# Side-chain swaps in a nanobody against a MIP18 family-like protein

The target is a bacterial MIP18 family-like domain-containing protein.

Target sequence: MDQNDPKADIIEALKQVYDPEIPVNIHDLGLIYDIDVDDGGKARILMTLTAPACPVAGILPGQVEQAAKAVEGISDAEVELVWDPPWSQERMSEEARLQLGLM

Starting nanobody, numbered sequentially rather than by an antibody scheme: QVQLQESGGGLVQAGGSLRLSCAASGSTSGIFLMGWYRQAPGKEREFVAGILRGGPTLYADSVKGRFTISRDNDTVYLQMNSLKPEDTAVYYCAAGGANPSNPPDVTFYWGQGTQVTVSS

In silico complex, binder last:
């Protein structure tokens, strides 16, 4: 892992964060829409959920924030939950599809 | 353990419709996916449609727009419209369970299968 690439480091950290109902990490599930890191080390992460406004909606963004803040070089993290575009199965990686038995 | 019981297969003319159902019983709390796979003679089993615990539905490209999966509690249904001869197969209900002690571990449970035959 390139130690000077904080976006890539955030992605690796997010591969350790799992959806609470689906046994796939949120990166491979396709929940992360955008990651931006400014010159001061502040990260902004756009994400969604597989279904709108479920009981677990408030848990996952906090976990993403904490995972991003733990990355070396990141001073702060802001997570925004968005619903447009809505999540769809086409956003899953090949790894996710294999893990779920879809291939 | 999870037990799956399918019903609804049969013989139908091309262009026709069938509805499959699958009831799950047993230890269903770890099930994240319920759905349908099919296997034609001499071919590998392939995914058809599924529904995730949160509600999202998944479809193979070959059936999108023709098949609709739905769930009522521990029973899943597959409405198959505009059936084609290439849909002929044994359809298996399946449930994917996650091992909470080792999350990427997935165990699949299978029904006995129901024959769907689409005549041309």
């Amino acid at each position: 892992m390139d130690q000077n690439d904080p976006k890539a480091d955030i992605i690796e950290a997010l591969k350790q964060v799992y959806d609470p109902e689906i046994p796939v990490n949120i990166h491979d599930l396709g929940l992360i829409y955008d990651i931006d890191v400014d010159d001061g080390g502040k990260a902004r992460i756009l994400m969604t959920l597989t279904a709108p406004a479920c009981p677990v909606a408030g848990i996952l963004p906090g976990q993403v924030e904490q995972a991003a803040k733990a990355v070396e070089g990141i001073s702060d993290a802001e997570v925004e939950l968005v619903w447009d575009p809505p999540w769809s199965q086409e956003r899953m990686s090949e790894e996710a599809r294999l893990q779920l038995g879809l291939m | 353990q999870v037990q799956l019981q399918e019903s609804g297969g049969g013989l139908v003319q091309a262009g026709g419709s069938l509805r499959l159902s699958c009831a799950a019983s047993g230890s269903t709390s770890g099930i994240f996916l319920m759905g349908w796979y099919r296997q034609a003679p001499g071919k590998e089993r392939e995914f058809v449609a599924g529904i995730l615990r949160g509600g999202p539905t998944l479809y193979a490209d070959s059936v999108k727009g023709r098949f609709t999966i739905s769930r009522d509690n521990d029973t899943v249904y597959l409405q198959m419209n505009s059936l084609k001869p290439e849909d002929t197969a044994v359809y298996y209900c399946a449930a994917g369970g996650a091992n909470p002690s080792n999350p990427p571990d997935v165990t699949f449970y299978w029904g006995q299968g129901t024959q769907v035959t689409v005549s041309s």

Every structure and outcome here is a computed prediction, and none comes from an experiment.

1. In the binder, L33 grazes target L100 and L102, R53 lies against target E21, and F108 rests on target L100 and G101. What do L33Y, R53N and F108W do together? They are predicted to destabilize the complex, so the starting design remains the parent sequence. The variant has no reliable pose. Larger rings may crowd the target, or asparagine may fall short of E21, but the effects cannot be separated.

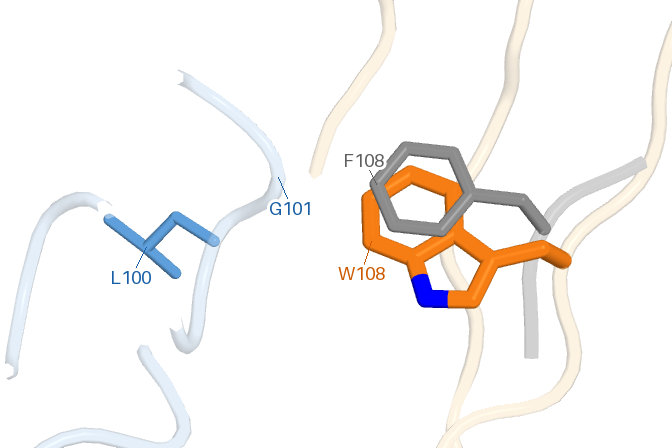
F108W overlaid on the parent's pose near target L100 and G101, with the old side chain gray, the new one orange and target residues blue. Here and below, any dashes link polar atoms that lie close in one sampled model; the description keeps to bonds found in a majority of the models.

2. Binder I31 in CDR1 and D105 in CDR3 make no lasting target contact, while P104 brushes target Q99. How does a design with I31V, P104G and D105E fare? It scores far above the parent sequence and replaces it. G104 now lightly touches target Y18 and P23, E105 just reaches P23, and binder P103 settles against Y18. Trading rigid proline for glycine may let CDR3 fit more closely, though this step isolates no single swap.

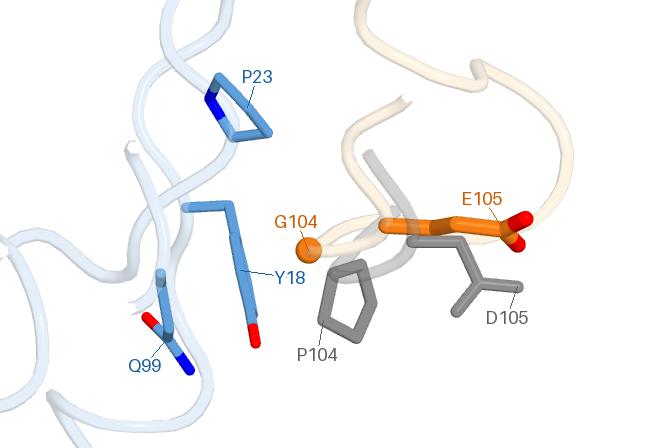
P104G and D105E, with target Y18, P23 and Q99.

3. In the binder's CDR2, L52 sits against target I22 and W87, and P56 against target T50 and A51. Binder N102 in CDR3 has no regular partner. What follows from L52F, P56I and N102I? The variant is predicted to bind far more weakly and is dropped. It cannot be placed with confidence. Two contacting side chains change shape at once, and either could disturb the fit.

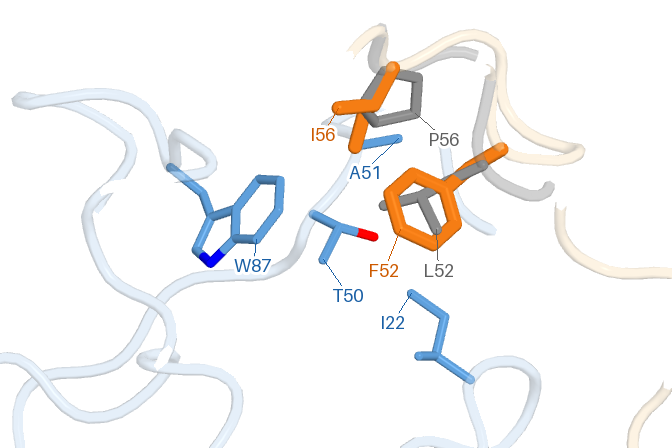
P56I and L52F overlaid on the parent's pose, with target I22, T50, A51 and W87.

4. What if binder L52, which meets target I22 and W87, alone takes the swap L52R? The result is far inferior by the score, and leucine stays. No dependable pose emerges, probably because arginine brings a charge that needs water or a polar partner into a nonpolar patch.

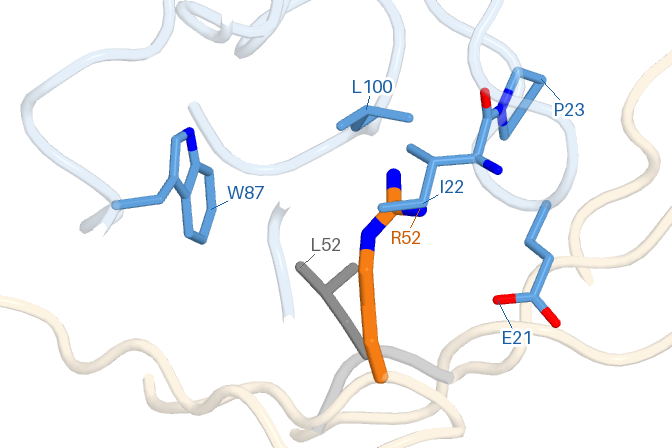
L52R overlaid on the parent's pose, with target E21, I22, P23, W87 and L100.

5. Binder E105 only skims target P23. Does it matter if E105D restores the starting residue? The swap is predicted to be harmful, so E105 is retained. Aspartate keeps the charge but is one carbon shorter and loses the contact. Reach therefore seems to count, and glutamate probably supplies part of the gain in step 2.

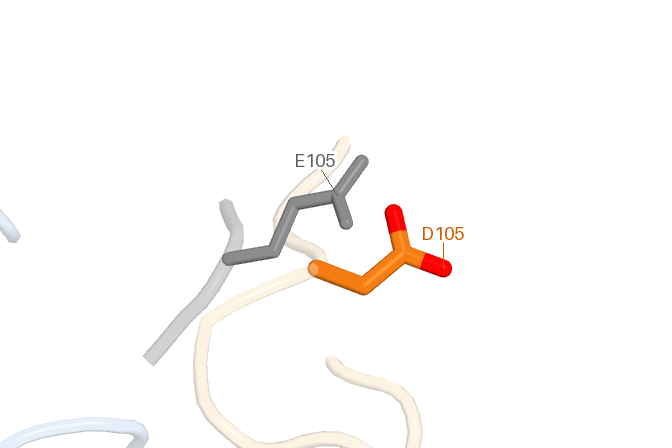
E105D, with no target residue near enough to draw.

6. Binder F108 in CDR3 covers target L100 and G101. What is the effect of F108D? It is predicted to destabilize the complex severely and is discarded. The binder's placement becomes uncertain. A broad ring can lie across a leucine and the backbone of a glycine, whereas a short, charged aspartate probably cannot.

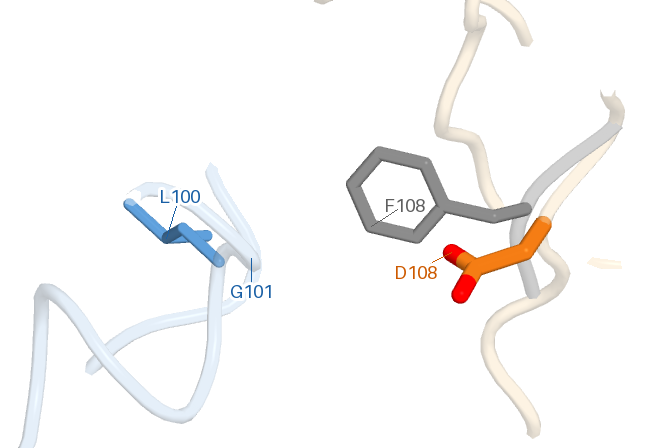
F108D overlaid on the parent's pose, with target L100 and G101.

7. Binder V31 has no persistent contact with the target. What does the reversal V31I do? It is predicted to be harmless but no improvement, and the parent sequence keeps valine. Isoleucine finds no partner either, which suggests that this position contributes little to step 2.

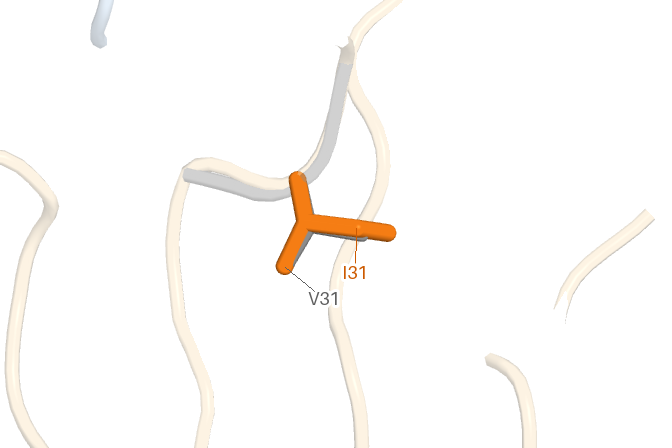
V31I, with no target residue within drawing distance.

8. Binder L58 in CDR2 nestles among target W87, Q89 and L102. How does L58N compare? It scores far below the parent sequence, so L58 remains. There is no trustworthy pose to inspect. Asparagine is fairly close to leucine in shape but polar, so the likely loss is nonpolar packing against the target's tryptophan and leucine.

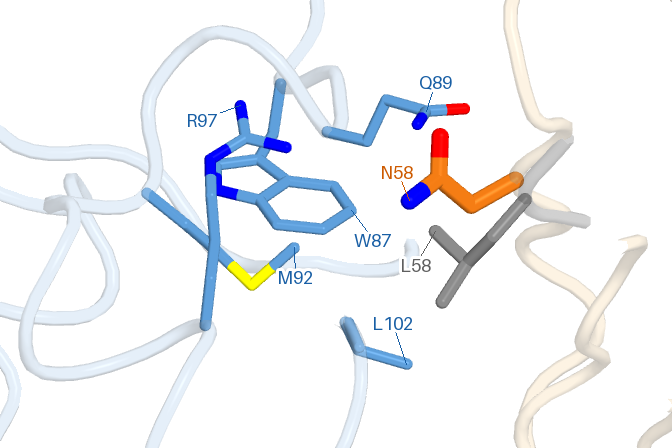
L58N overlaid on the parent's pose, with target W87, Q89, M92, R97 and L102.

9. Binder F32 in CDR1 presses on target I22, P23 and L100. Binder L33 grazes target L100 and L102, and binder G104 grazes target Y18 and P23. What comes of F32M, L33R and G104A? Predicted binding is much weaker, and none is kept. The pose is unresolved. Losing a ring, placing a charge beside leucines and restricting the CDR3 backbone are all possible causes.

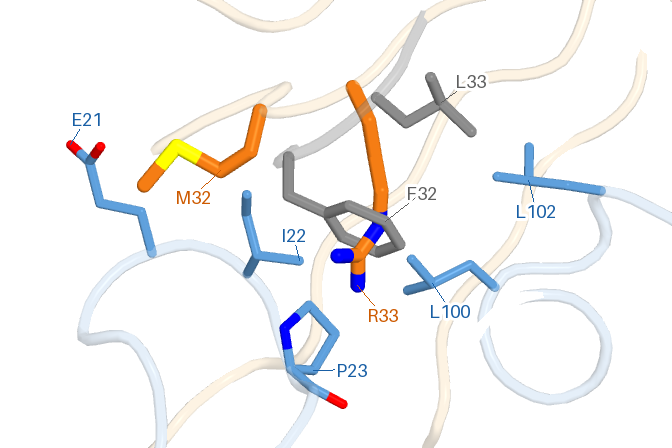
L33R and F32M overlaid on the parent's pose, with target E21, I22, P23, L100 and L102.

10. The methyl group of binder A98 in CDR3 is its whole side chain, and the residue lies against target P23. What happens with A98V? The swap is predicted to be very harmful, and alanine stays. No clear pose is found. Valine is also nonpolar, so its branched bulk is the likely problem in a tight space.

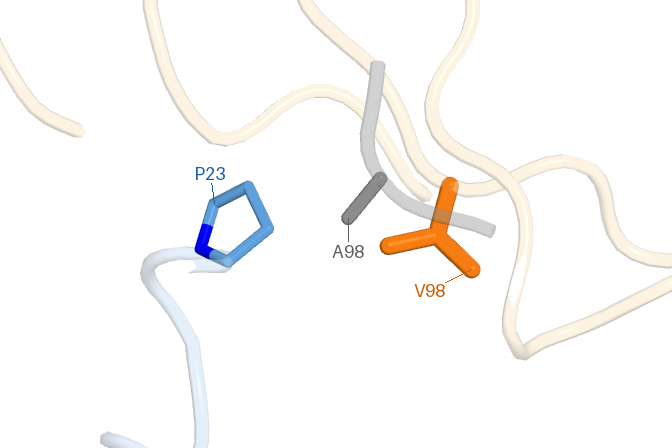
A98V overlaid on the parent's pose, with target P23.

11. Binder F32 contacts target I22, P23 and L100. How does F32H, which exchanges one aromatic ring for another, perform? By the score it is far inferior, and the parent sequence stands. Its contacts cannot be assigned reliably. Histidine is smaller and more polar, suggesting that this patch needs a sizeable hydrophobic surface and that aromatic character alone is insufficient.

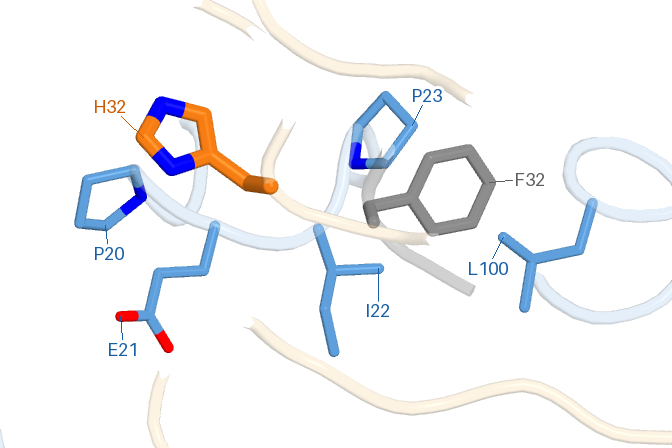
F32H, with target P20, E21, I22, P23 and L100.

12. Binder L52 still leans on target I22 and W87. What does L52F do by itself? It is predicted to stabilize the complex and enters the parent sequence. In this model F52 lies against target I22 and L100, with W87 no longer among its close partners. The larger nonpolar ring plausibly fills the space better. The loss in step 3 therefore seems to involve the other swaps or their combination with this one.

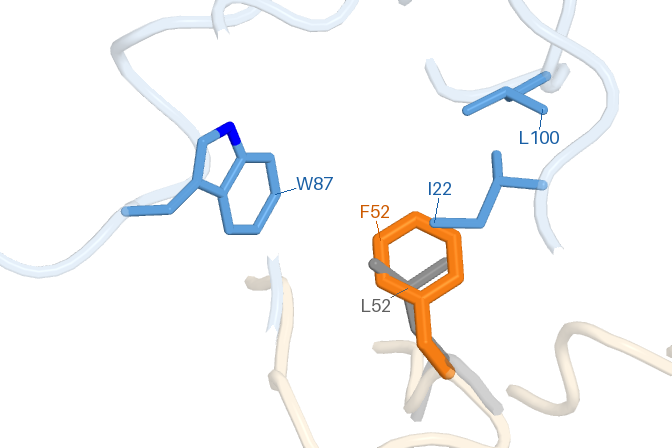
L52F, with target I22, W87 and L100.

13. Binder M34 in CDR1 makes no sustained contact with the target. Does M34R change anything? The variant is predicted to bind more tightly and becomes the parent sequence. R34 has no regular target partner either, so the contacts do not explain the gain.

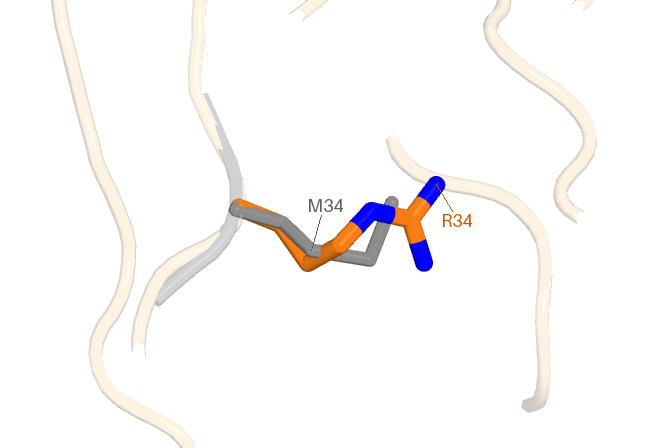
M34R, with no target residue close enough to show.

14. Binder L33 lightly touches target L100 and L102, and binder V106 skims target P23 and Q99. Binder P103 has no stable contact in the current parent sequence. Where do L33T, P103K and V106I leave the design? It scores far below its parent and is set aside. No convincing pose results. The two CDR3 swaps could reshape that loop, but the smaller, more polar T33 might equally be responsible.

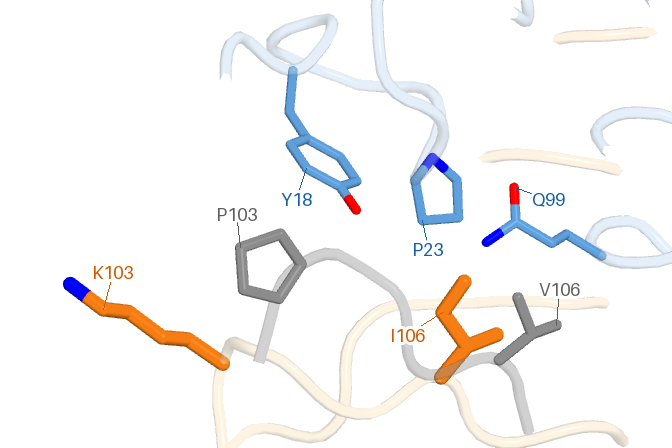
V106I and P103K overlaid on the parent's pose, with target Y18, P23 and Q99.

15. Binder F32 meets target I22, P23 and L100, binder F52 now meets target I22, W87 and L100, and binder G104 brushes target Y18 and P23. What do F32L, F52W and G104R do? Together they are predicted to destabilize the complex greatly, and all are rejected. The binding arrangement is uncertain. Leucine may underfill its site, tryptophan may overfill its own, or arginine may distort CDR3.

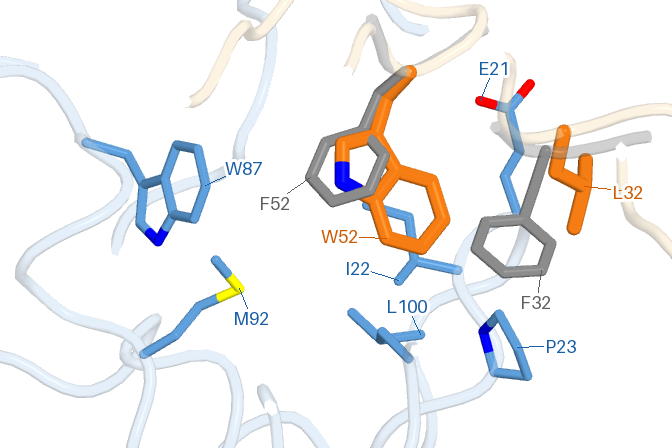
F52W and F32L overlaid on the parent's pose, with target I22, P23, W87, M92 and L100.

16. Binder N102 has no consistent target contact. How does N102I fare alone? It scores about level with the parent sequence and is not carried forward. I102 finds no partner, although the backbone of binder G104 gains a hydrogen bond to target Q99. With L52F helpful and N102I neutral, P56I becomes the main suspect in step 3, though it is never tested alone and the parent has since changed.

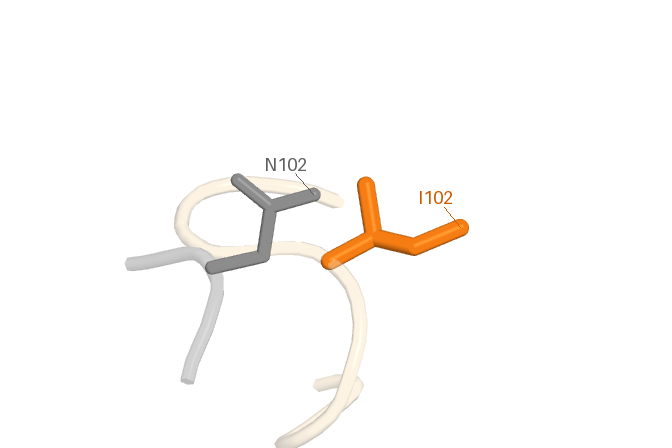
N102I, with no target residue near enough to draw.

17. Binder G104 makes only glancing contact with target Y18 and P23. What is the result of G104L? Much weaker binding is predicted, so glycine is kept. The variant has no well-defined pose. The loop may need a backbone shape that glycine adopts easily, or may lack room for a side chain. Both ideas fit the losses with alanine and arginine here, although those came with other swaps.

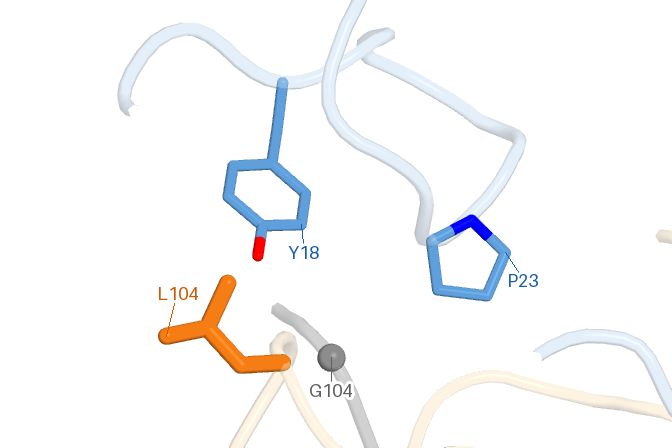
G104L overlaid on the parent's pose, with target Y18 and P23.

18. Binder G97, also in CDR3, has no lasting contact with the target. What about G97T? This swap is predicted to be harmless, with no clear gain, and the parent sequence is unchanged. T97 makes no regular contact either. This part of the loop apparently has more room or backbone tolerance than position 104.

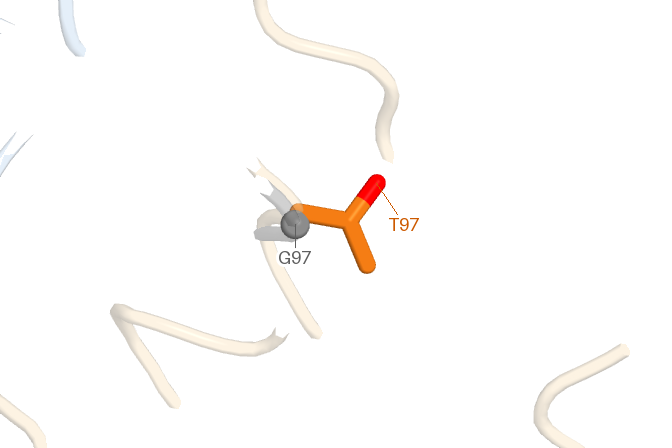
G97T, with no target residue within drawing distance.

19. Binder F32 rests on target I22, P23 and L100, binder P56 on target T50, A51 and W87, and binder L58 on target Q89 and L102. How do F32L, P56D and L58V turn out? The variant is far inferior by the score and is not adopted. It cannot be positioned reliably. Two nonpolar side chains shrink and a third gives way to a charge, so lost packing is likely, but no one swap can be blamed.

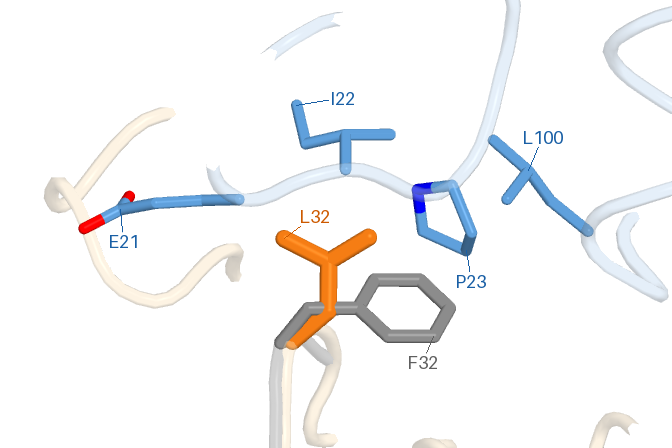
F32L overlaid on the parent's pose, with target E21, I22, P23 and L100.

The best design overall is the one from step 13. It carries I31V, M34R, L52F, P104G and D105E, scores far above the starting nanobody and has a confidently predicted interface.

Final sequence: QVQLQESGGGLVQAGGSLRLSCAASGSTSGVFLRGWYRQAPGKEREFVAGIFRGGPTLYADSVKGRFTISRDNDTVYLQMNSLKPEDTAVYYCAAGGANPSNPGEVTFYWGQGTQVTVSS

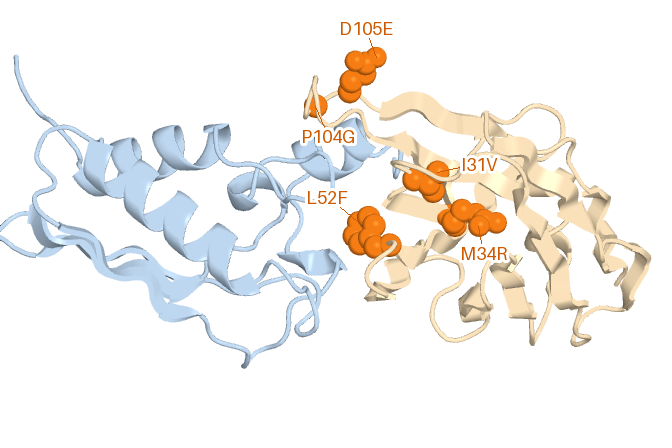
The whole final complex, with the target pale blue, the binder pale orange and side chains that differ from the start as orange spheres.

The predictions favor a largely nonpolar binder face fitted against the target's loops and its helical L100. Phenylalanines at binder positions 32, 52 and 108 between them cover target I22, P23, W87, L100 and G101. Binder L58 lies against target Q89 and L102, binder P56 against target T50, A51 and W87, and the small binder A98 against target P23. In CDR3, the predictions prefer glycine at 104 and glutamate over aspartate at 105. They also favor binder R34, for no reason visible in the contacts.

Several modelled contacts appear in both the starting and final designs but are never probed. Binder Y37 hydrogen-bonds to the backbone of target G101, binder F47 rests on target L102, the backbone of binder Y59 hydrogen-bonds to target Q89, and binder K64 forms a salt bridge with target E90.

On the binder, the predictions argue against charged replacements such as arginine at 52 or aspartate at 108, polar ones such as histidine at 32 or asparagine at 58, and added bulk at 98 or 104.